A tryptophan on a β-strand, with phenylalanines nearby and many charged side chains around it, marked this site on a LuxR-type transcriptional regulator from Bacteroidota. The binder was an 85-residue miniprotein. Nobody measured binding here; all structures and outcomes were computed predictions.

Target sequence: MTYTKDFFSFENSVGEIPKGSQEQALDYLEAIKAFSRATYKSIYVIDYQKRGFEYVSDNPLFLCGHTADEIKEMGYAFYFKYVIKSDLDLLIKINKVGFEFYDRIPLEERKEHTISYDFHIKNQEGKIILINQKLTPMFLTENGKIWKAVCIVSLSTERQAGNIKIYKKGNHKIFKYNLDGDFWKADEKIKLSSREKEILQLSIRGLTIKEIAESIYVSPDTVKFHRRKLFDKLEVTNISEAIMYATNNKLI

Starting binder: DDDDNIKYVYDILISVNSKLFQAEIIVYLDGNVLAKIFVGGEVFDLYLINGEPYYRFYPGGLNEEEVDVLYRLVEKVTEIIRAEQ

Structure prediction before any mutation:
Amino acid sequence: MTYTKDFFSFENSVGEIPKGSQEQALDYLEAIKAFSRATYKSIYVIDYQKRGFEYVSDNPLFLCGHTADEIKEMGYAFYFKYVIKSDLDLLIKINKVGFEFYDRIPLEERKEHTISYDFHIKNQEGKIILINQKLTPMFLTENGKIWKAVCIVSLSTERQAGNIKIYKKGNHKIFKYNLDGDFWKADEKIKLSSREKEILQLSIRGLTIKEIAESIYVSPDTVKFHRRKLFDKLEVTNISEAIMYATNNKLI
Amino acid sequence: DDDDNIKYVYDILISVNSKLFQAEIIVYLDGNVLAKIFVGGEVFDLYLINGEPYYRFYPGGLNEEEVDVLYRLVEKVTEIIRAEQ
């Protein structure tokens, strides 16, 4: 009946705003504007206290035929007007489960977590398009609730709405929300192939590249190729770092 | 041993009354399930044997209604895991 109330009454309560925050907010807007001018990204800022948008970039993807200022003034009404009705319930669910997740994150880590999800909008021409939104907290209240968040919008590569994920920079776990079961499932951001795991495990046992190649019936060059891919995936430069990283992150 | 009989292990977060609980869902080759739910630093073991729940005691901080919700969630998660694998 009233989706507006559900958007405004979800679990994220803004509480008290830090002193001097308004001047700090203006300074950050200049940085965001400069980044928006330097890139071809669709960016906007949600203000959960005002329940609207503090900034909207000029990239037309999110604008649905309006100017950025018009979308900014529209605020949360944008969602009710341009998100297809079947996805409005999805967005309400995402807000609920997303804020539940953030409440359990230690305060100092909250700004490092991003939520990503897909939903359909109806553009100016009436076309239904699927977009991806990545949302990261920028400012928290004194009690650690999300006050302002930056959103990056792009065309989705998926076929259906949802695809709800939360991840932290530098963490190899990703949490995926299962809408049918109403739970978050931990998964791995980085998946090692069977060959990469074999090579890593044999390296832990002290085998040389030649010995590994003999053990798995491939050439030494094939072992080096898989090691290179393994190092690139883990962003390490040698086998000792790869072993340490994989062991510490339970990739093996 | 129990490790030899394990088919799947999943780490999940289950919501009960707007609180997230970490759980490890262990699905055995025979279809039985053990859900290890972490509550207040303690582990609550919920077994599903032929679809029926078994447990020894309620963990601190959960009432009977919350345990019933956890059982239904574990059952539903198990069905989804089976269908996905």

At the start, the binder's first strand paired with the target backbone, Asp11 with target Ala186 and Leu13 with target Trp184. Binder Leu13 and Leu20 lay against that tryptophan, while a binder helix covered target Phe183. In each round, a script made swaps in the template, meaning the best binder so far.

Round 1 tried I12L+I80F. Ile12, on the first strand, rested on target Phe183, Trp184 and Lys185, and helix residue Ile80 on target Asp180 and Phe183. Predicted affinity was lower, and the binder could no longer be placed reliably. Crowding around Phe183 was a possible cause, but neither swap could be singled out.

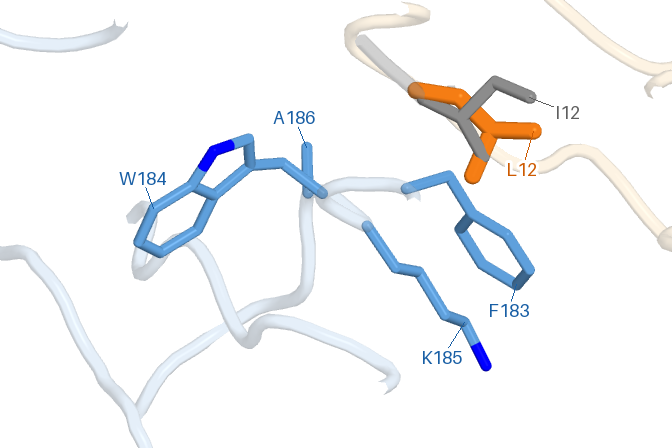
I12L beside target Phe183, Trp184 and Lys185, with the old side chain gray, the new one orange and target residues blue. The close-ups each come from a single predicted structure, whose polar contacts are dashed; only those that persist from model to model count as bonds in the text.

Round 2, S18R, replaced a loop serine that only grazed target Glu11 and Glu100. Predicted binding was about the same, so the template stayed. The arginine reached target Phe10, apparently too peripheral a contact to matter.

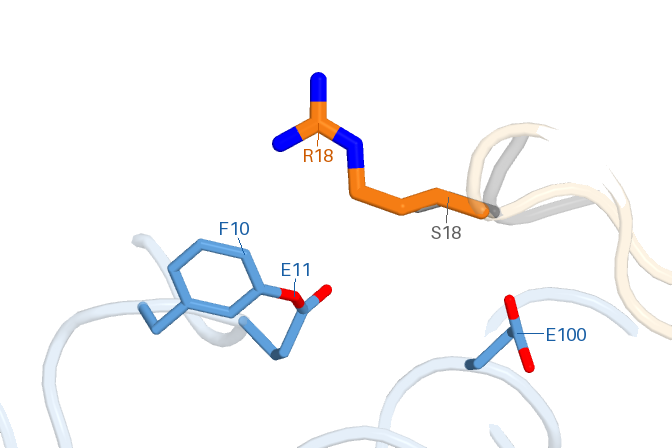
S18R with target Phe10, Glu11 and Glu100.

In round 3, Q22E changed a second-strand glutamine that just brushed target Arg104. The swap was predicted to boost binding and entered the template. The glutamate formed a salt bridge with Arg104, and the binder shifted, its Val9 gaining a backbone hydrogen bond to target Lys189. Either the charge pair or the longer strand pairing could have helped.

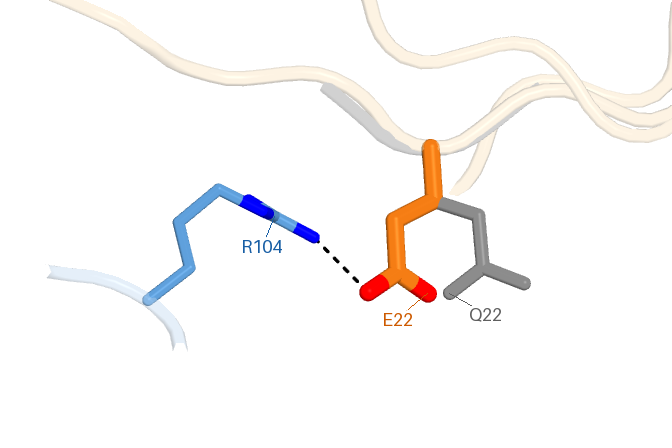
Q22E near target Arg104, with the old binder laid onto the new pose.

Round 4 brought I12V+Y28I. Ile12 now sat on target Phe183 and Lys185, while second-strand Tyr28 had no lasting contact with the target. Predicted affinity was far higher, and both swaps were kept. The valine held the same partners and Ile28 stayed off the interface, but binder Lys7 gained a backbone hydrogen bond to target Lys191 and contacts with Lys233 and Glu235. Both new residues were β-branched strand formers and may have seated the sheet better, though their shares could not be separated.

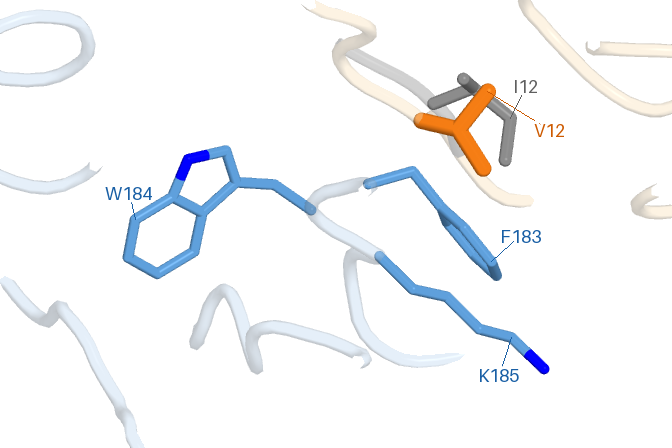
I12V against target Phe183, Trp184 and Lys185.

Round 5, E22L, replaced the glutamate paired with target Arg104. This variant was predicted to bind more tightly and became the template. The leucine hardly reached Arg104, while binder Asp1 picked up hydrogen bonds to target Ser194. The salt bridge thus seemed dispensable, and the local contacts did not explain the gain.

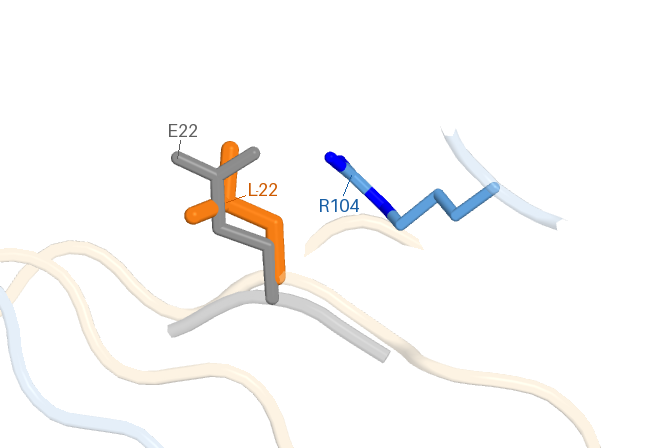
E22L beside target Arg104.

Round 6 tested S18G at the loop serine skimming target Glu100. The predicted effect was neutral, and the serine stayed. Glycine made equally little contact, which, together with the arginine result, suggested a tolerant position.

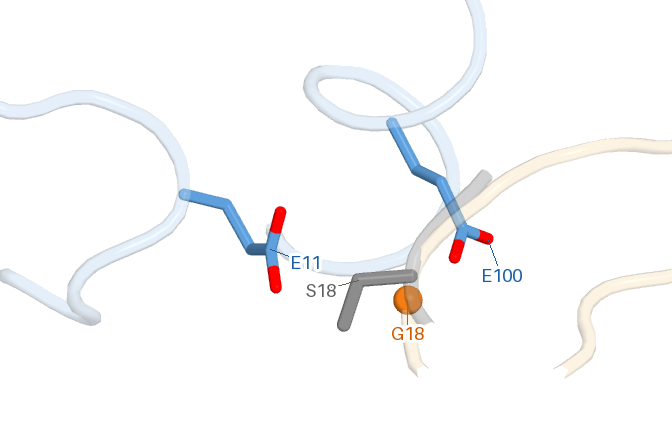
S18G near target Glu11 and Glu100.

Round 7, D1S, changed the N-terminal aspartate, which lay on target Ser193 and hydrogen-bonded to the backbone and side chain of Ser194. It was predicted to diminish binding greatly and was dropped. The new serine found no stable partner, the pose moved, and binder Asp3 and Asp4 lost hydrogen bonds. The carboxylate, a strong acceptor, had probably pinned down the tail.

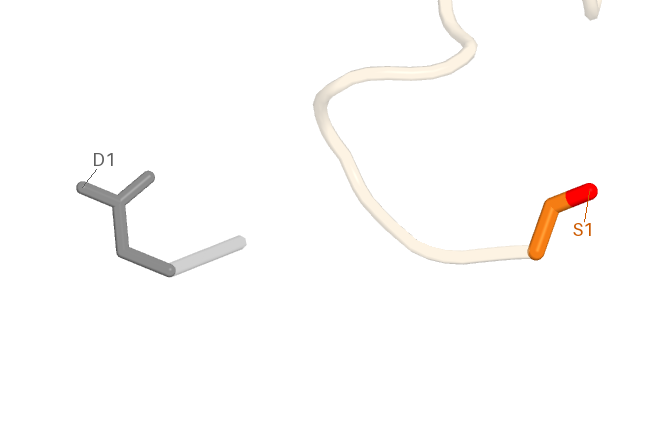
D1S, with the old binder laid onto the new pose and no target residue close enough to draw.

In round 8, L29K altered a loop leucine nestled against target Lys229, Asp232 and Lys233. The predicted effect was negative, so the leucine remained. The new lysine still touched Lys233 but brought its charge close to both target lysines, and binder Asp4 and Asn5 lost hydrogen bonds there. Repulsion was the likely reason.

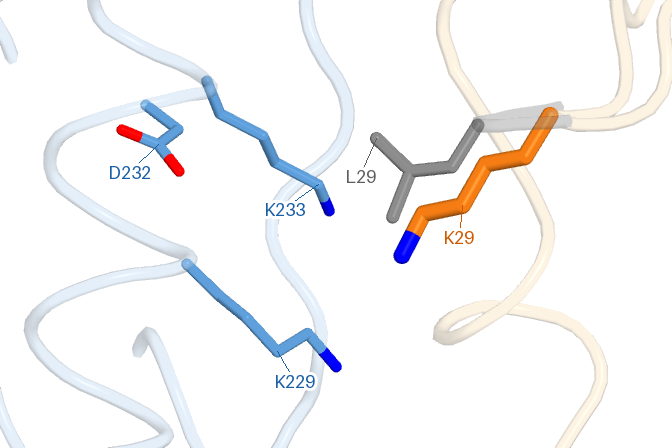
L29K among target Lys229, Asp232 and Lys233.

Round 9 was D3L, at a tail aspartate that contacted target Lys191 and Ser193 and hydrogen-bonded through its backbone to target Lys233. Predicted affinity was much lower, and the template stood. No dependable pose emerged to explain why, although leucine may have been a poor match for such polar surroundings.

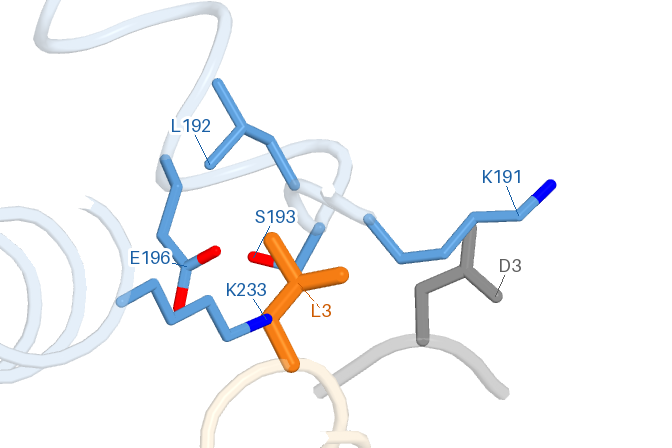
D3L laid onto the earlier pose, near target Lys191, Ser193 and Lys233.

Round 10 combined Y8K+L29H. First-strand Tyr8 leaned on target Glu188 and Ile190, and Leu29 on target Lys229, Asp232 and Lys233. The variant was predicted to bind far more weakly and was set aside. Neither new side chain held a contact, the binder shifted, and its tail lost hydrogen bonds. Lost nonpolar packing at either position could have been responsible.

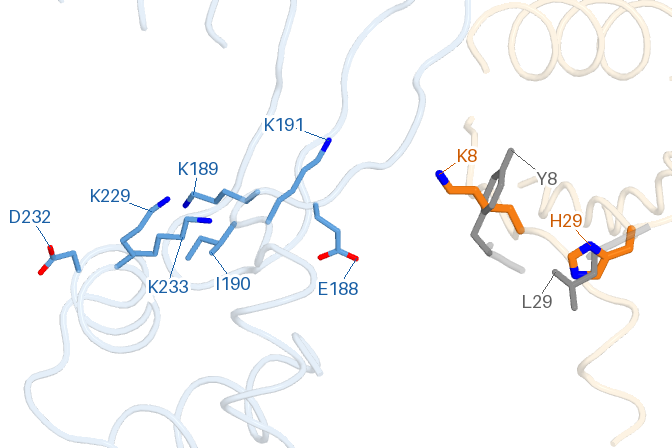
Y8K+L29H with target Glu188, Ile190, Lys229, Asp232 and Lys233.

Round 11 tried D1S+L13Y. Asp1 held target Ser193 and Ser194, while Leu13 fitted among target Phe101, Arg104, Phe175 and Trp184. The pair was predicted to diminish binding and was not kept. Binder Ser1 again came loose, and the tyrosine lost target Phe101. Either could have contributed, and the contacts left it unclear why the penalty was smaller than for D1S alone.

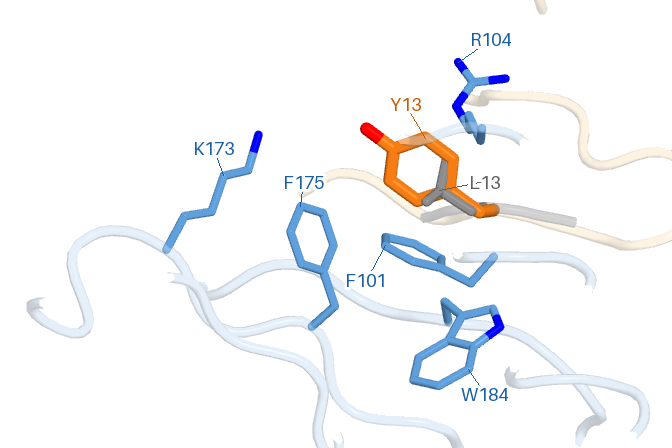
L13Y among target Phe101, Arg104, Phe175 and Trp184.

Round 12, Y10E, replaced a first-strand tyrosine lying across target Lys185 and Glu188. The predicted effect was strongly negative, leaving the template unchanged. The glutamate made a salt bridge with Lys185, but the Glu188 contact disappeared, as did hydrogen bonds from binder Asp1 and Asp3. An aromatic ring could rest on side chains of either charge, whereas a carboxylate probably suited only the lysine.

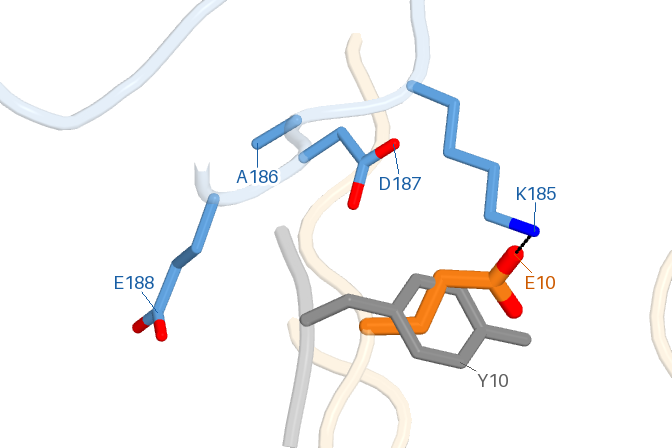
Y10E beside target Lys185 and Glu188.

In round 13, N5E changed a tail asparagine hydrogen-bonded to target Lys229. Predicted affinity hardly moved, and the swap was not adopted. A salt bridge replaced the hydrogen bond, and binder Leu29 lost touch with target Asp232. It looked like an even trade of polar contacts.

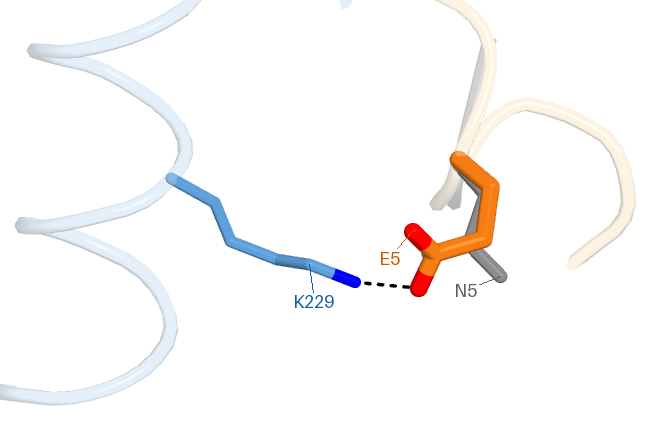
N5E next to target Lys229.

Round 14, I14W, enlarged a first-strand residue in marginal contact with target Phe183. The variant was predicted to bind much more weakly and was discarded. With no reliable placement, the cause stayed uncertain; the bulky indole may have disturbed the strand pairing or the binder's own fold.

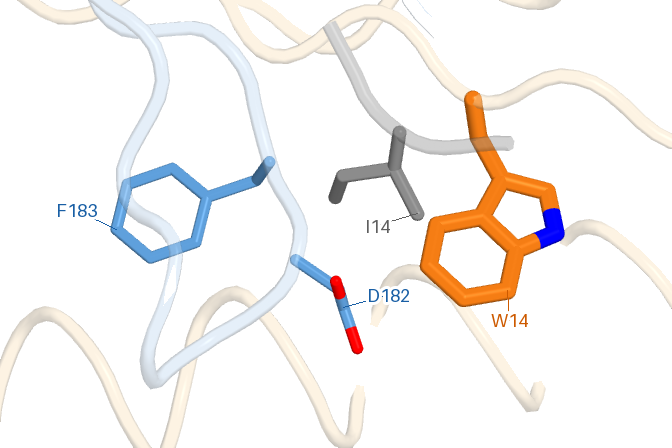
I14W laid onto the earlier pose, near target Asp182 and Phe183.

Round 15 tested L13Y alone, at the leucine touching target Phe101, Arg104, Phe175 and Trp184. Predicted affinity was lower, so leucine stayed. The tyrosine kept the backbone hydrogen bond to Trp184 but lost Phe101, and binder Val12 came off target Lys185. The pocket seemed to prefer a compact aliphatic group to a longer ring with a polar tip.

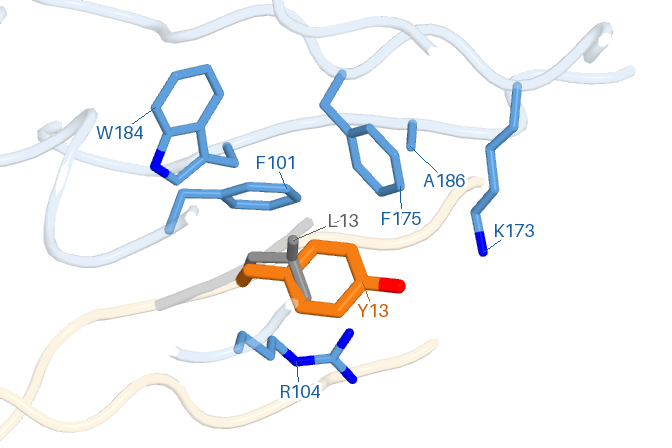
L13Y with target Phe101, Arg104, Phe175, Trp184 and Ala186.

Round 16, L20F, changed a second-strand leucine seated on target Glu100, Phe101, Arg104 and Trp184. It was predicted to diminish binding sharply and was rejected. The phenylalanine kept those partners and added a backbone hydrogen bond to Arg104, yet binder Asp1 lost its bonds to target Ser194. Local contacts did not account for the drop; perhaps the larger ring strained the fit elsewhere.

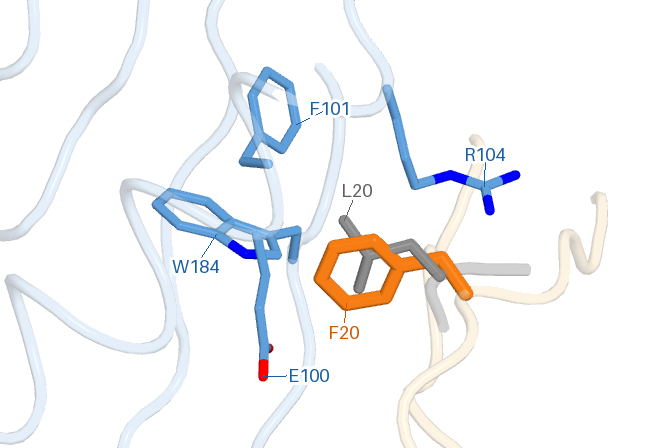
L20F against target Glu100, Phe101, Arg104 and Trp184.

The best design was the template from round 5, carrying I12V+Q22L+Y28I relative to the start. Its predicted affinity was far higher than the starting binder's, and its interface was modelled with confidence.

Final binder: DDDDNIKYVYDVLISVNSKLFLAEIIVILDGNVLAKIFVGGEVFDLYLINGEPYYRFYPGGLNEEEVDVLYRLVEKVTEIIRAEQ

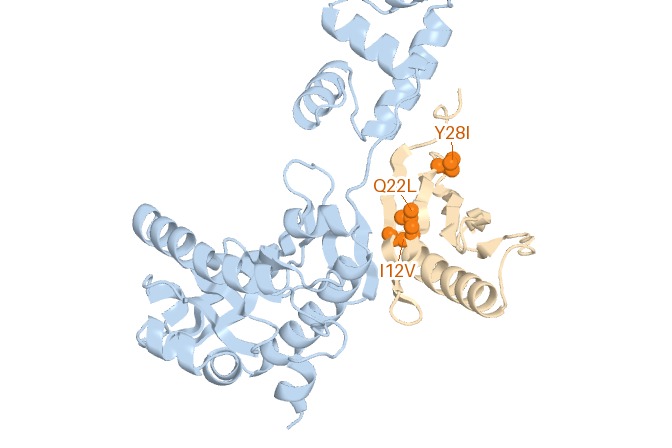
The final complex, with the target pale blue, the binder pale orange and side chains that differ from the start as orange spheres.

Overall, the predictions favored a long paired strand, with the backbones of binder positions 7, 9, 11 and 13 bonded to target Lys191, Lys189, Ala186 and Trp184. On the binder, they favored leucines at 13 and 20 around the target's tryptophan, tyrosine at 10, leucine at 29, and aspartates at 1 and 3 to hold the tail near target Ser193. Val12 and Ile28 were supported only as a pair. Leucine did best at 22 despite little contact, and positions 5 and 18 tolerated what was tried. The predictions argued against aromatic bulk at 13, 14 or 20, positive charge at 29 facing the target's lysines, and giving up the ring at 10 for a salt bridge.